# Designing a minibinder for Pyrobaculum peroxiredoxin

The target is peroxiredoxin from Pyrobaculum.

Target sequence: MAKVAVVVVSDDEKFDLALMFAYRSYINKRFSDLKVLFFGPSQRRLAKLEGENLKILSELVQAGVVDSACVRYAENWGLSEEITKRGVRLASFGERLAALLNDGYYTITF

Starting binder sequence: NHFSTKEQKRRRRIRAHIKVTKEALSDLKELLAEFKDQQKNKGKDNKKLIAAAKSAINETRAIIAALKALL

Folding the sequences together gives this model.
């Protein structure tokens, strides 16, 4: 079974789809490891996440599935507090992605 | 099977990538079917989710085709 990094860039319904995809993949143990990274525009939607999608995010965070959101984008757009309130750590996207790729993860981008 | 060891490793990694991407494609198709069922039978307005899933499926198929072309 493969290791997968789900990279979420979209701030539209593909964001919601990405969360559902990640949640189903986690519950069904589809991959040997699963990580979710938020980068760019998706972080605006992440910062405002409410309702059922927030419940899904929280479960993924508690499971250790959510790796990070990009620290630079969050700082530049003033999103850091709302993202960290939702349990998502801020990190260098480039460093985290490179680390996962070097460790044999395949990416799927939404 | 007359490929070099380096070429054999490259092909193995590409095939592994195709396998993962096909698994993702299967999951996206299941989500699309679920969104359509919810809309038809449970009264949910999933029009935007259905469009997003169709778009993701098309993109995933294109990635599989591109990976196969590298073999």
């Amino acid at each position: 079974m493969a290791k997968v990094a789900v990279v979420v860039v979209s701030d539209d319904e593909k964001f919601d789809l990405a969360l559902m995809f990640a949640y189903r993949s986690y519950i069904n143990k589809r991959f040997s490891d699963l990580k979710v990274l938020f980068f760019g525009p998706s972080q605006r939607r992440l910062a405002k996440l409410e309702g059922e999608n927030l419940k899904i995010l929280s479960e993924l965070v508690q499971a250790g599935v959510v790796d990070s959101a990009c620290v630079r984008y969050a700082e530049n757009w003033g999103l850091s507090e709302e993202i960290t309130k939702r349990g998502v750590r801020l990190a260098s996207f480039g460093e985290r992605l490179a680390a996962l790729l070097n460790d044999g993860y395949y990416t799927i981008t939404f | 099977n007359h490929f070099s060891t380096k070429e054999q490793k490259r092909r193995r990694r590409i095939r592994a990538h195709i396998k993962v991407t096909k698994e993702a494609l299967s999951d996206l198709k299941e989500l699309l079917a679920e969104f359509k069922d919810q809309q038809k039978n449970k009264g949910k307005d999933n029009k935007k989710l259905i469009a997003a899933a169709k778009s993701a499926i098309n993109e995933t198929r294109a990635i599989i085709a591109a990976l196969k072309a590298l073999l």

All structures and binding outcomes here are computed predictions, not laboratory measurements.

## Contacts along the two helices

On the binder's helix 2, E59 forms a salt bridge with target K14. What does E59A do?

Predicted binding is much weaker, and the binder can no longer be placed reliably on the target. Alanine cannot pair with lysine's positive charge, so the bridge probably helps anchor this helix. The starting sequence stays the best design so far.

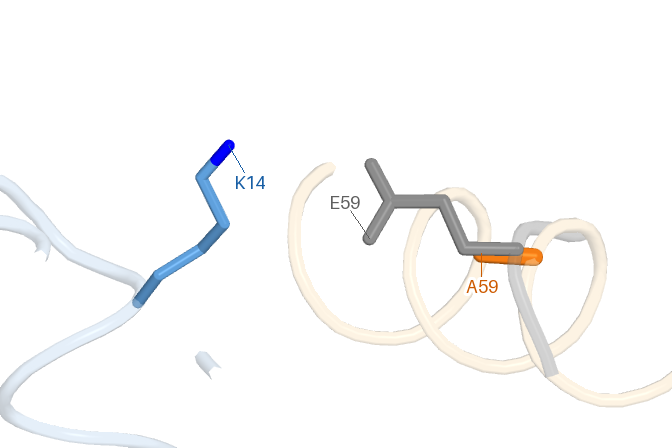
Binder edit E59A beside target K14, with the old side chain gray, the new one orange and the target's residues blue. These views use one predicted model apiece and draw its polar contacts as dashes; a bond that most other predictions lack is treated as absent in the text.

Binder A16, K48 and A53 rest against target Y106, E13 and L17, respectively. How does a design with A16E, K48N and A53E fare?

It ranks far worse, with no dependable binding position. A charge against hydrophobic target L17 may be costly, but any of the three edits could contribute.

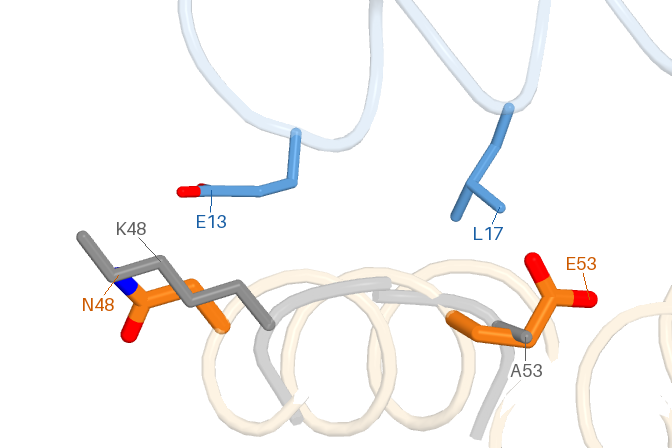
Binder edits K48N and A53E with target E13 and L17.

Binder L49, on helix 2, only grazes target E13, D16, L17 and M20. What follows from L49D?

Computed binding goes down sharply. The aspartate sits close to target E13 and D16, and these like charges probably repel. Helix 1 contacts shift too, with binder L28 losing target F21 and F110.

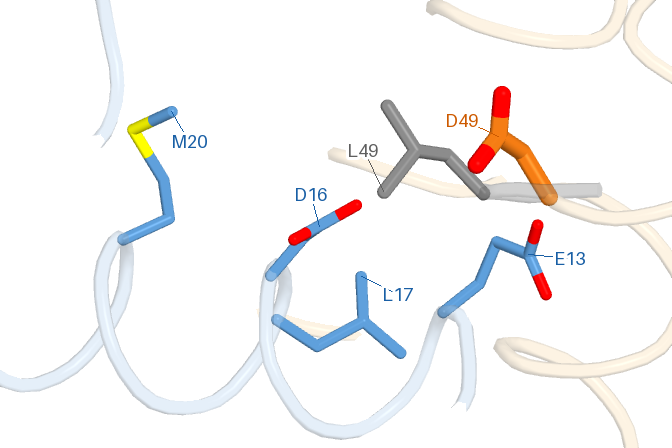
Binder edit L49D among target E13, D16, L17 and M20.

Binder V20 contacts target A2 and Y106, binder E23 brushes target R30 and F31, and binder A53 meets target L17. What happens with V20K, E23G and A53L?

Predicted binding is far weaker, and the placement becomes uncertain. A charge at a nonpolar contact, a helix-loosening glycine and added bulk are all possible causes.

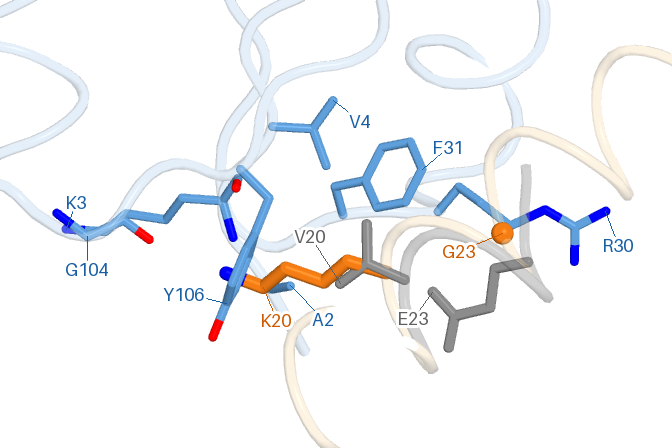
Binder edits V20K and E23G, overlaid on the earlier design's pose, near target A2, V4, R30, F31 and Y106.

## Salt bridges and interface alanines

On helix 1, binder E30 makes salt bridges with target R24 and R30. Where does E30G rank?

It ranks worse than the best design so far. Glycine keeps no lasting target contact, although binder L31 gains one with target L17. The lost charge pairing likely matters, and glycine may also destabilize the helix.

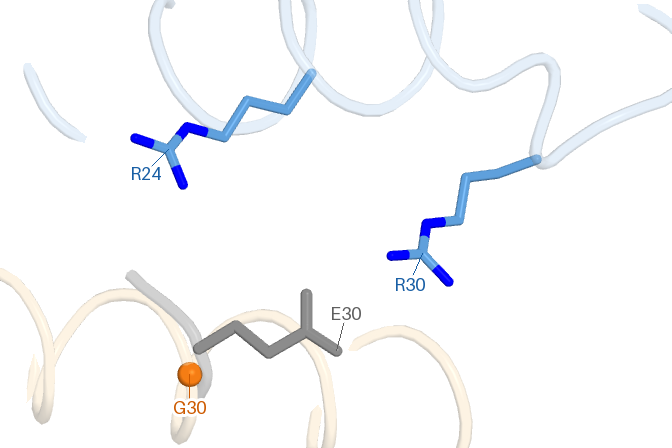
Binder edit E30G with target R24 and R30.

Binder A16 lies on helix 1 against the ring of target Y106. What is the effect of A16R?

Computed binding goes down. Arginine still touches the same tyrosine, so the contacts do not explain the decline.

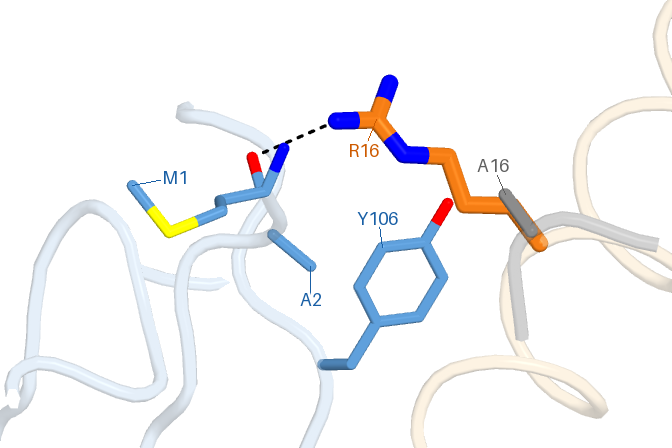
Binder edit A16R near target M1, A2 and Y106.

What if E59L puts leucine in place of the binder glutamate that pairs with target K14?

The design ranks far worse and has no trustworthy pose. Leucine is closer to glutamate in size than alanine is, yet fares similarly, which suggests that the charge is what counts.

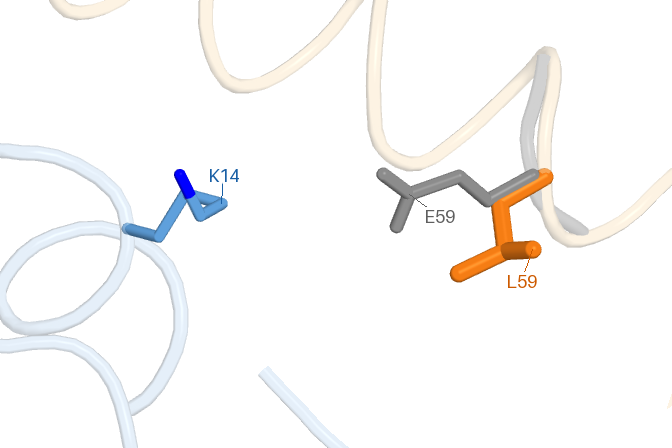
Binder edit E59L beside target K14.

Binder A24 touches target F21, binder A52 touches target E13 and K14, and binder A53 touches target L17. What comes of combining A24L, A52Q and A53I?

Predicted binding is much weaker, with no clear docking arrangement. These alanines may let both helices approach the target closely, though this design cannot show which enlargement is costly.

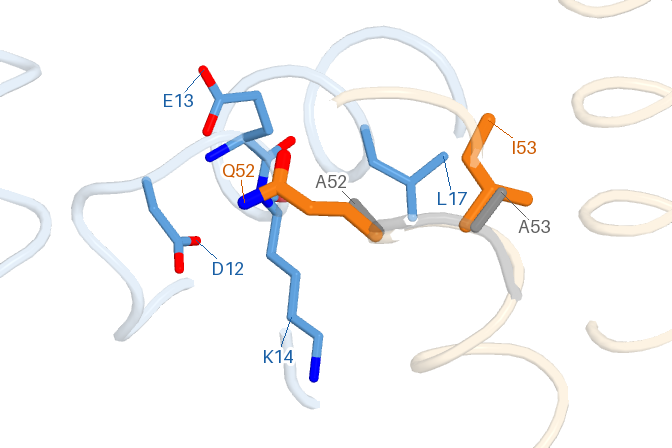
Binder edits A52Q and A53I, superimposed on the earlier design's pose, with target D12, E13, K14 and L17.

Binder A16 and A53 meet target Y106 and L17, while binder E30 bridges to target R24 and R30. How do A16V, E30A and A53V perform together?

Computed binding drops steeply. Both valines keep their partners, but binder A30 only skims target R24. Nearby contacts rearrange, including binder L28 losing target L17. Missing salt bridges and crowding could both contribute.

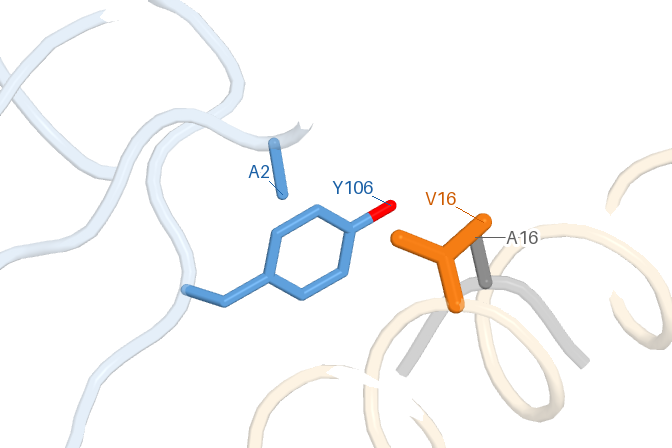
Binder edit A16V with target A2 and Y106.

## Helix 2 around target K14

Binder A52 sits against target E13 and K14. What does A52P bring?

This design ranks far worse, and its position on the target is unresolved. Proline lacks the backbone hydrogen that a helix needs for hydrogen bonding, so it may distort helix 2 at the interface.

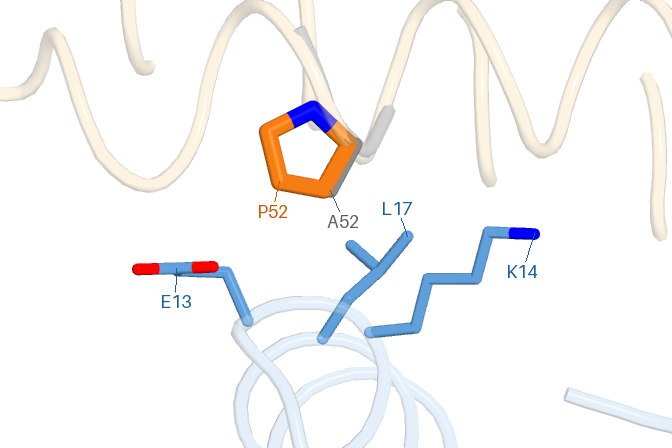
Binder edit A52P near target E13, K14 and L17.

Binder S55 forms a hydrogen bond with target K14. How does S55W compare?

Predicted binding is far weaker. Tryptophan lies against target K14, but binder E59 loses its bridge to that lysine and binder A53 loses target L17. The large ring probably displaces these neighboring contacts.

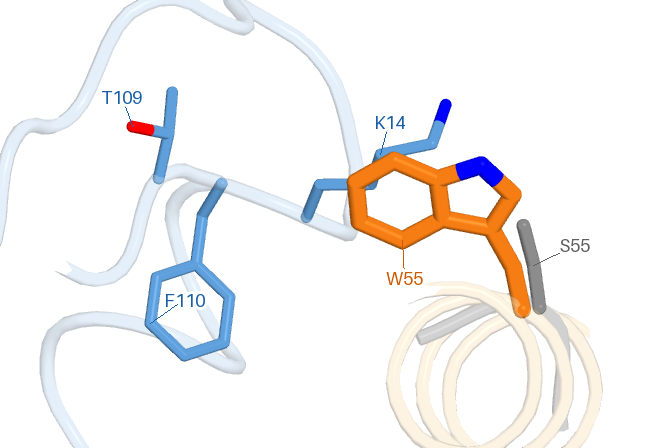
Binder edit S55W with target K14, T109 and F110.

Binder F35, on helix 1, covers target L17 and M20, while binder S55 and E59 both engage target K14. What results from F35Y, S55A and E59W?

Computed binding goes down. The tyrosine only brushes target L17 and M20, the alanine has no stable partner, and the tryptophan grazes target T109. Binder E30 and E34 also lose their bridges to target R24, so the cost may be spread over both helices.

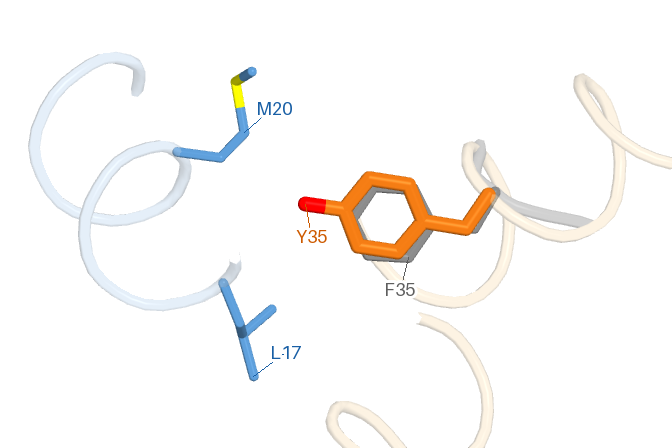
Binder edit F35Y beside target L17 and M20.

What happens when A52D replaces the binder alanine next to target E13 and K14?

The design ranks far worse, without a reliable pose. Aspartate could in principle pair with target K14, but limited room or repulsion from target E13 may outweigh that.

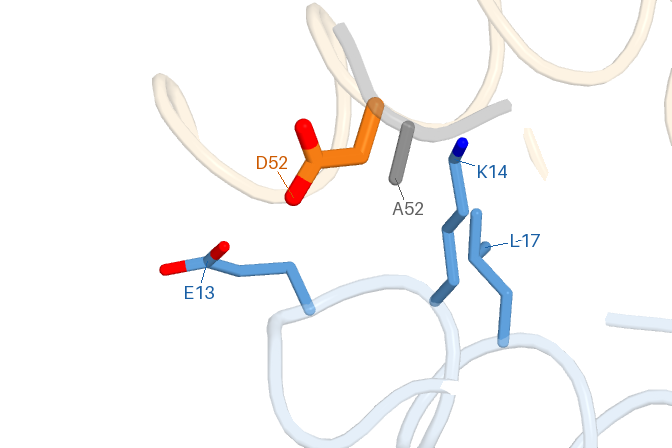
Binder edit A52D with target E13, K14 and L17.

Binder R13 touches and hydrogen-bonds to target Y106, binder L28 contacts target L17, F21 and F110, and binder E59 pairs with target K14. What do R13P, L28M and E59K do?

Predicted binding is much weaker. Proline hardly reaches target Y106, methionine keeps only target F110, and lysine hydrogen-bonds to the backbone of target T109. Binder S55 also loses target K14. The charge reversal and a proline in helix 1 are plausible causes, but no edit is isolated.

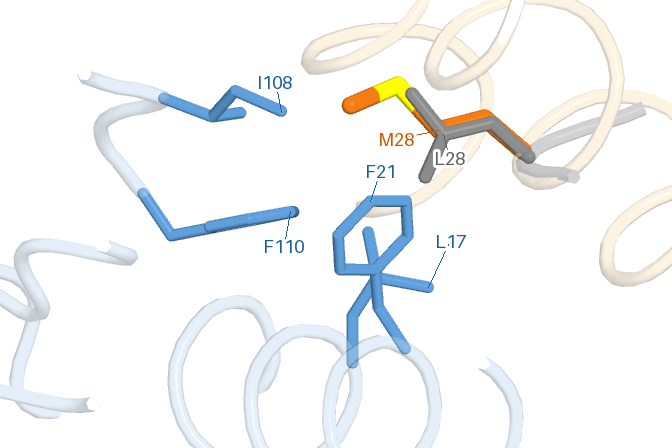
Binder edit L28M among target L17, F21, I108 and F110.

Binder I14 and I63 have no regular target partners, and binder S55 hydrogen-bonds to target K14. Where does a design with I14V, S55D and I63V rank?

It ranks better and becomes the best design so far, so all three edits carry forward. Binder D55 forms a salt bridge with target K14, while the valines make no lasting target contact. A second acid beside that lysine is the likeliest reason, though the valines may contribute.

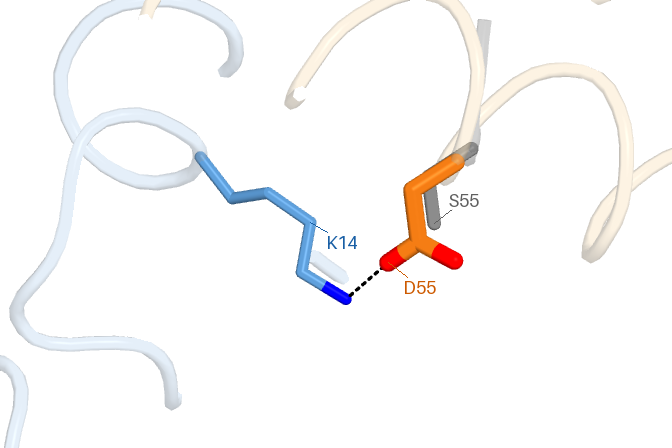
Binder edit S55D beside target K14.

In this updated design, binder A53 still rests against target L17. What does A53I do on its own?

Computed binding falls a long way, and the binder has no convincing placement. Every design that enlarges this alanine ranks far worse, and this single edit suggests that the space is too tight even for a larger hydrophobic group.

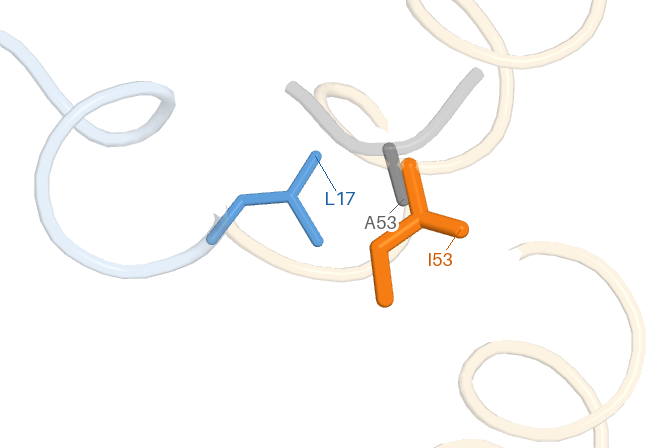
Binder edit A53I beside target L17.

## Helix 1 and the hydrophobic patch

Binder L28 now contacts target L17 and F110. How does L28M fare as a single edit?

Predicted binding is stronger, and the edit is kept. Methionine touches just target F110, while binder L49 gains target E13. The contacts offer no clear explanation, though a flexible, unbranched chain may fit more easily. The earlier design containing L28M probably suffered from its other edits.

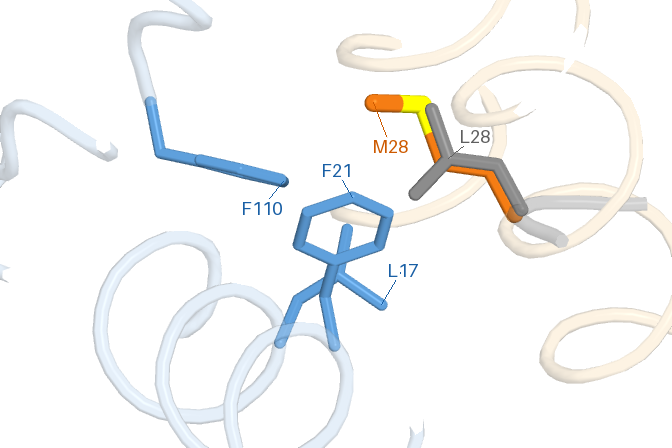
Binder edit L28M with target L17, F21 and F110.

Binder M28 meets target F110, binder A52 meets target E13 and K14, and binder A56 lightly touches target K14 and L17. What follows from M28F, A52L and A56G?

The design ranks far worse and cannot be docked with confidence, so none of these edits is kept. A rigid ring, extra bulk at binder position 52 or a glycine within helix 2 could each disturb the fit.

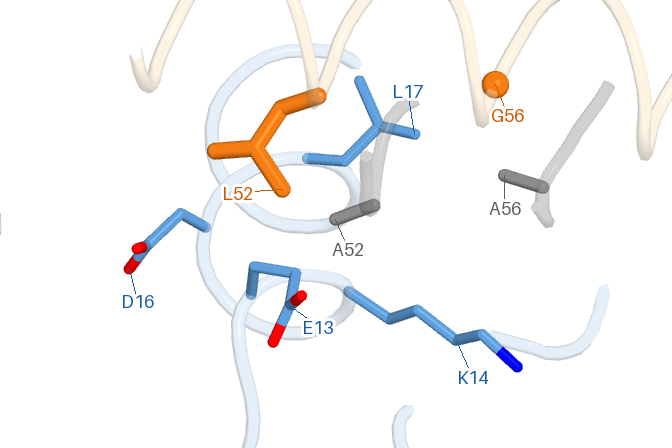
Binder edits A52L and A56G near target E13, K14, D16 and L17.

Binder L31 nestles among target L17, M20, F21 and R24. What is the effect of L31M?

Computed binding goes up, and the edit joins the best design so far. Methionine has the same partners, so the contacts alone do not explain the gain. It may simply follow the shape of this surface better than branched leucine.

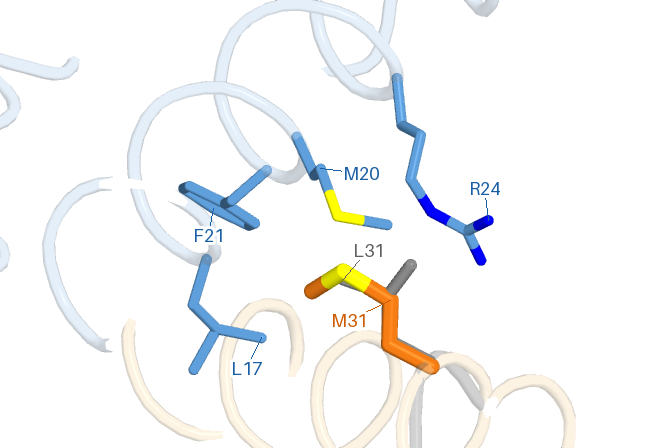
Binder edit L31M among target L17, M20, F21 and R24.

## The whole interface

The best design overall carries I14V, L28M, L31M, S55D and I63V. It ranks far better than the start, and its interface is predicted with confidence.

Final binder sequence: NHFSTKEQKRRRRVRAHIKVTKEALSDMKEMLAEFKDQQKNKGKDNKKLIAAAKDAINETRAVIAALKALL

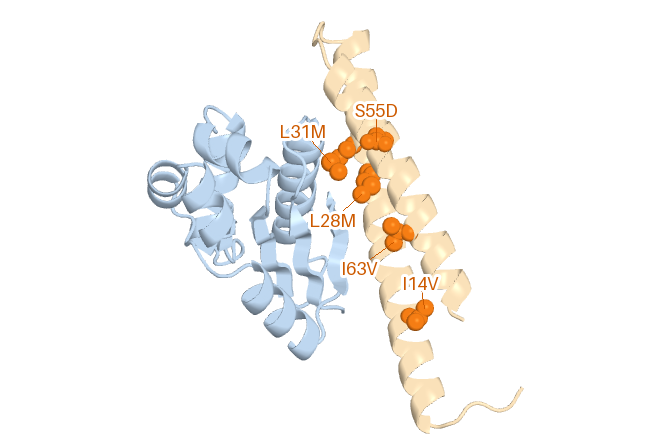
The final complex, with the target pale blue, the binder pale orange and side chains that differ from the start as orange spheres.

The predictions favor a hydrophobic center flanked by acidic binder residues. In the center, flexible methionines suit binder positions 28 and 31, which together with binder F35 cover target L17, M20, F21 and F110. On one flank, binder D55 and E59 pair with target K14. On the other, binder D27, E30 and E34 pair with target R24, and binder D27 also reaches target R30. Binder R13, A16, H17 and V20 surround target Y106, although only A16 among them is edited alone.

The predictions also favor small alanines at binder positions 16, 52 and 53. They argue against removing the acids at binder positions 30 and 59, putting an acid at 49 near target E13 and D16, placing a bulky ring at 55, or introducing proline or glycine into the contacting helices.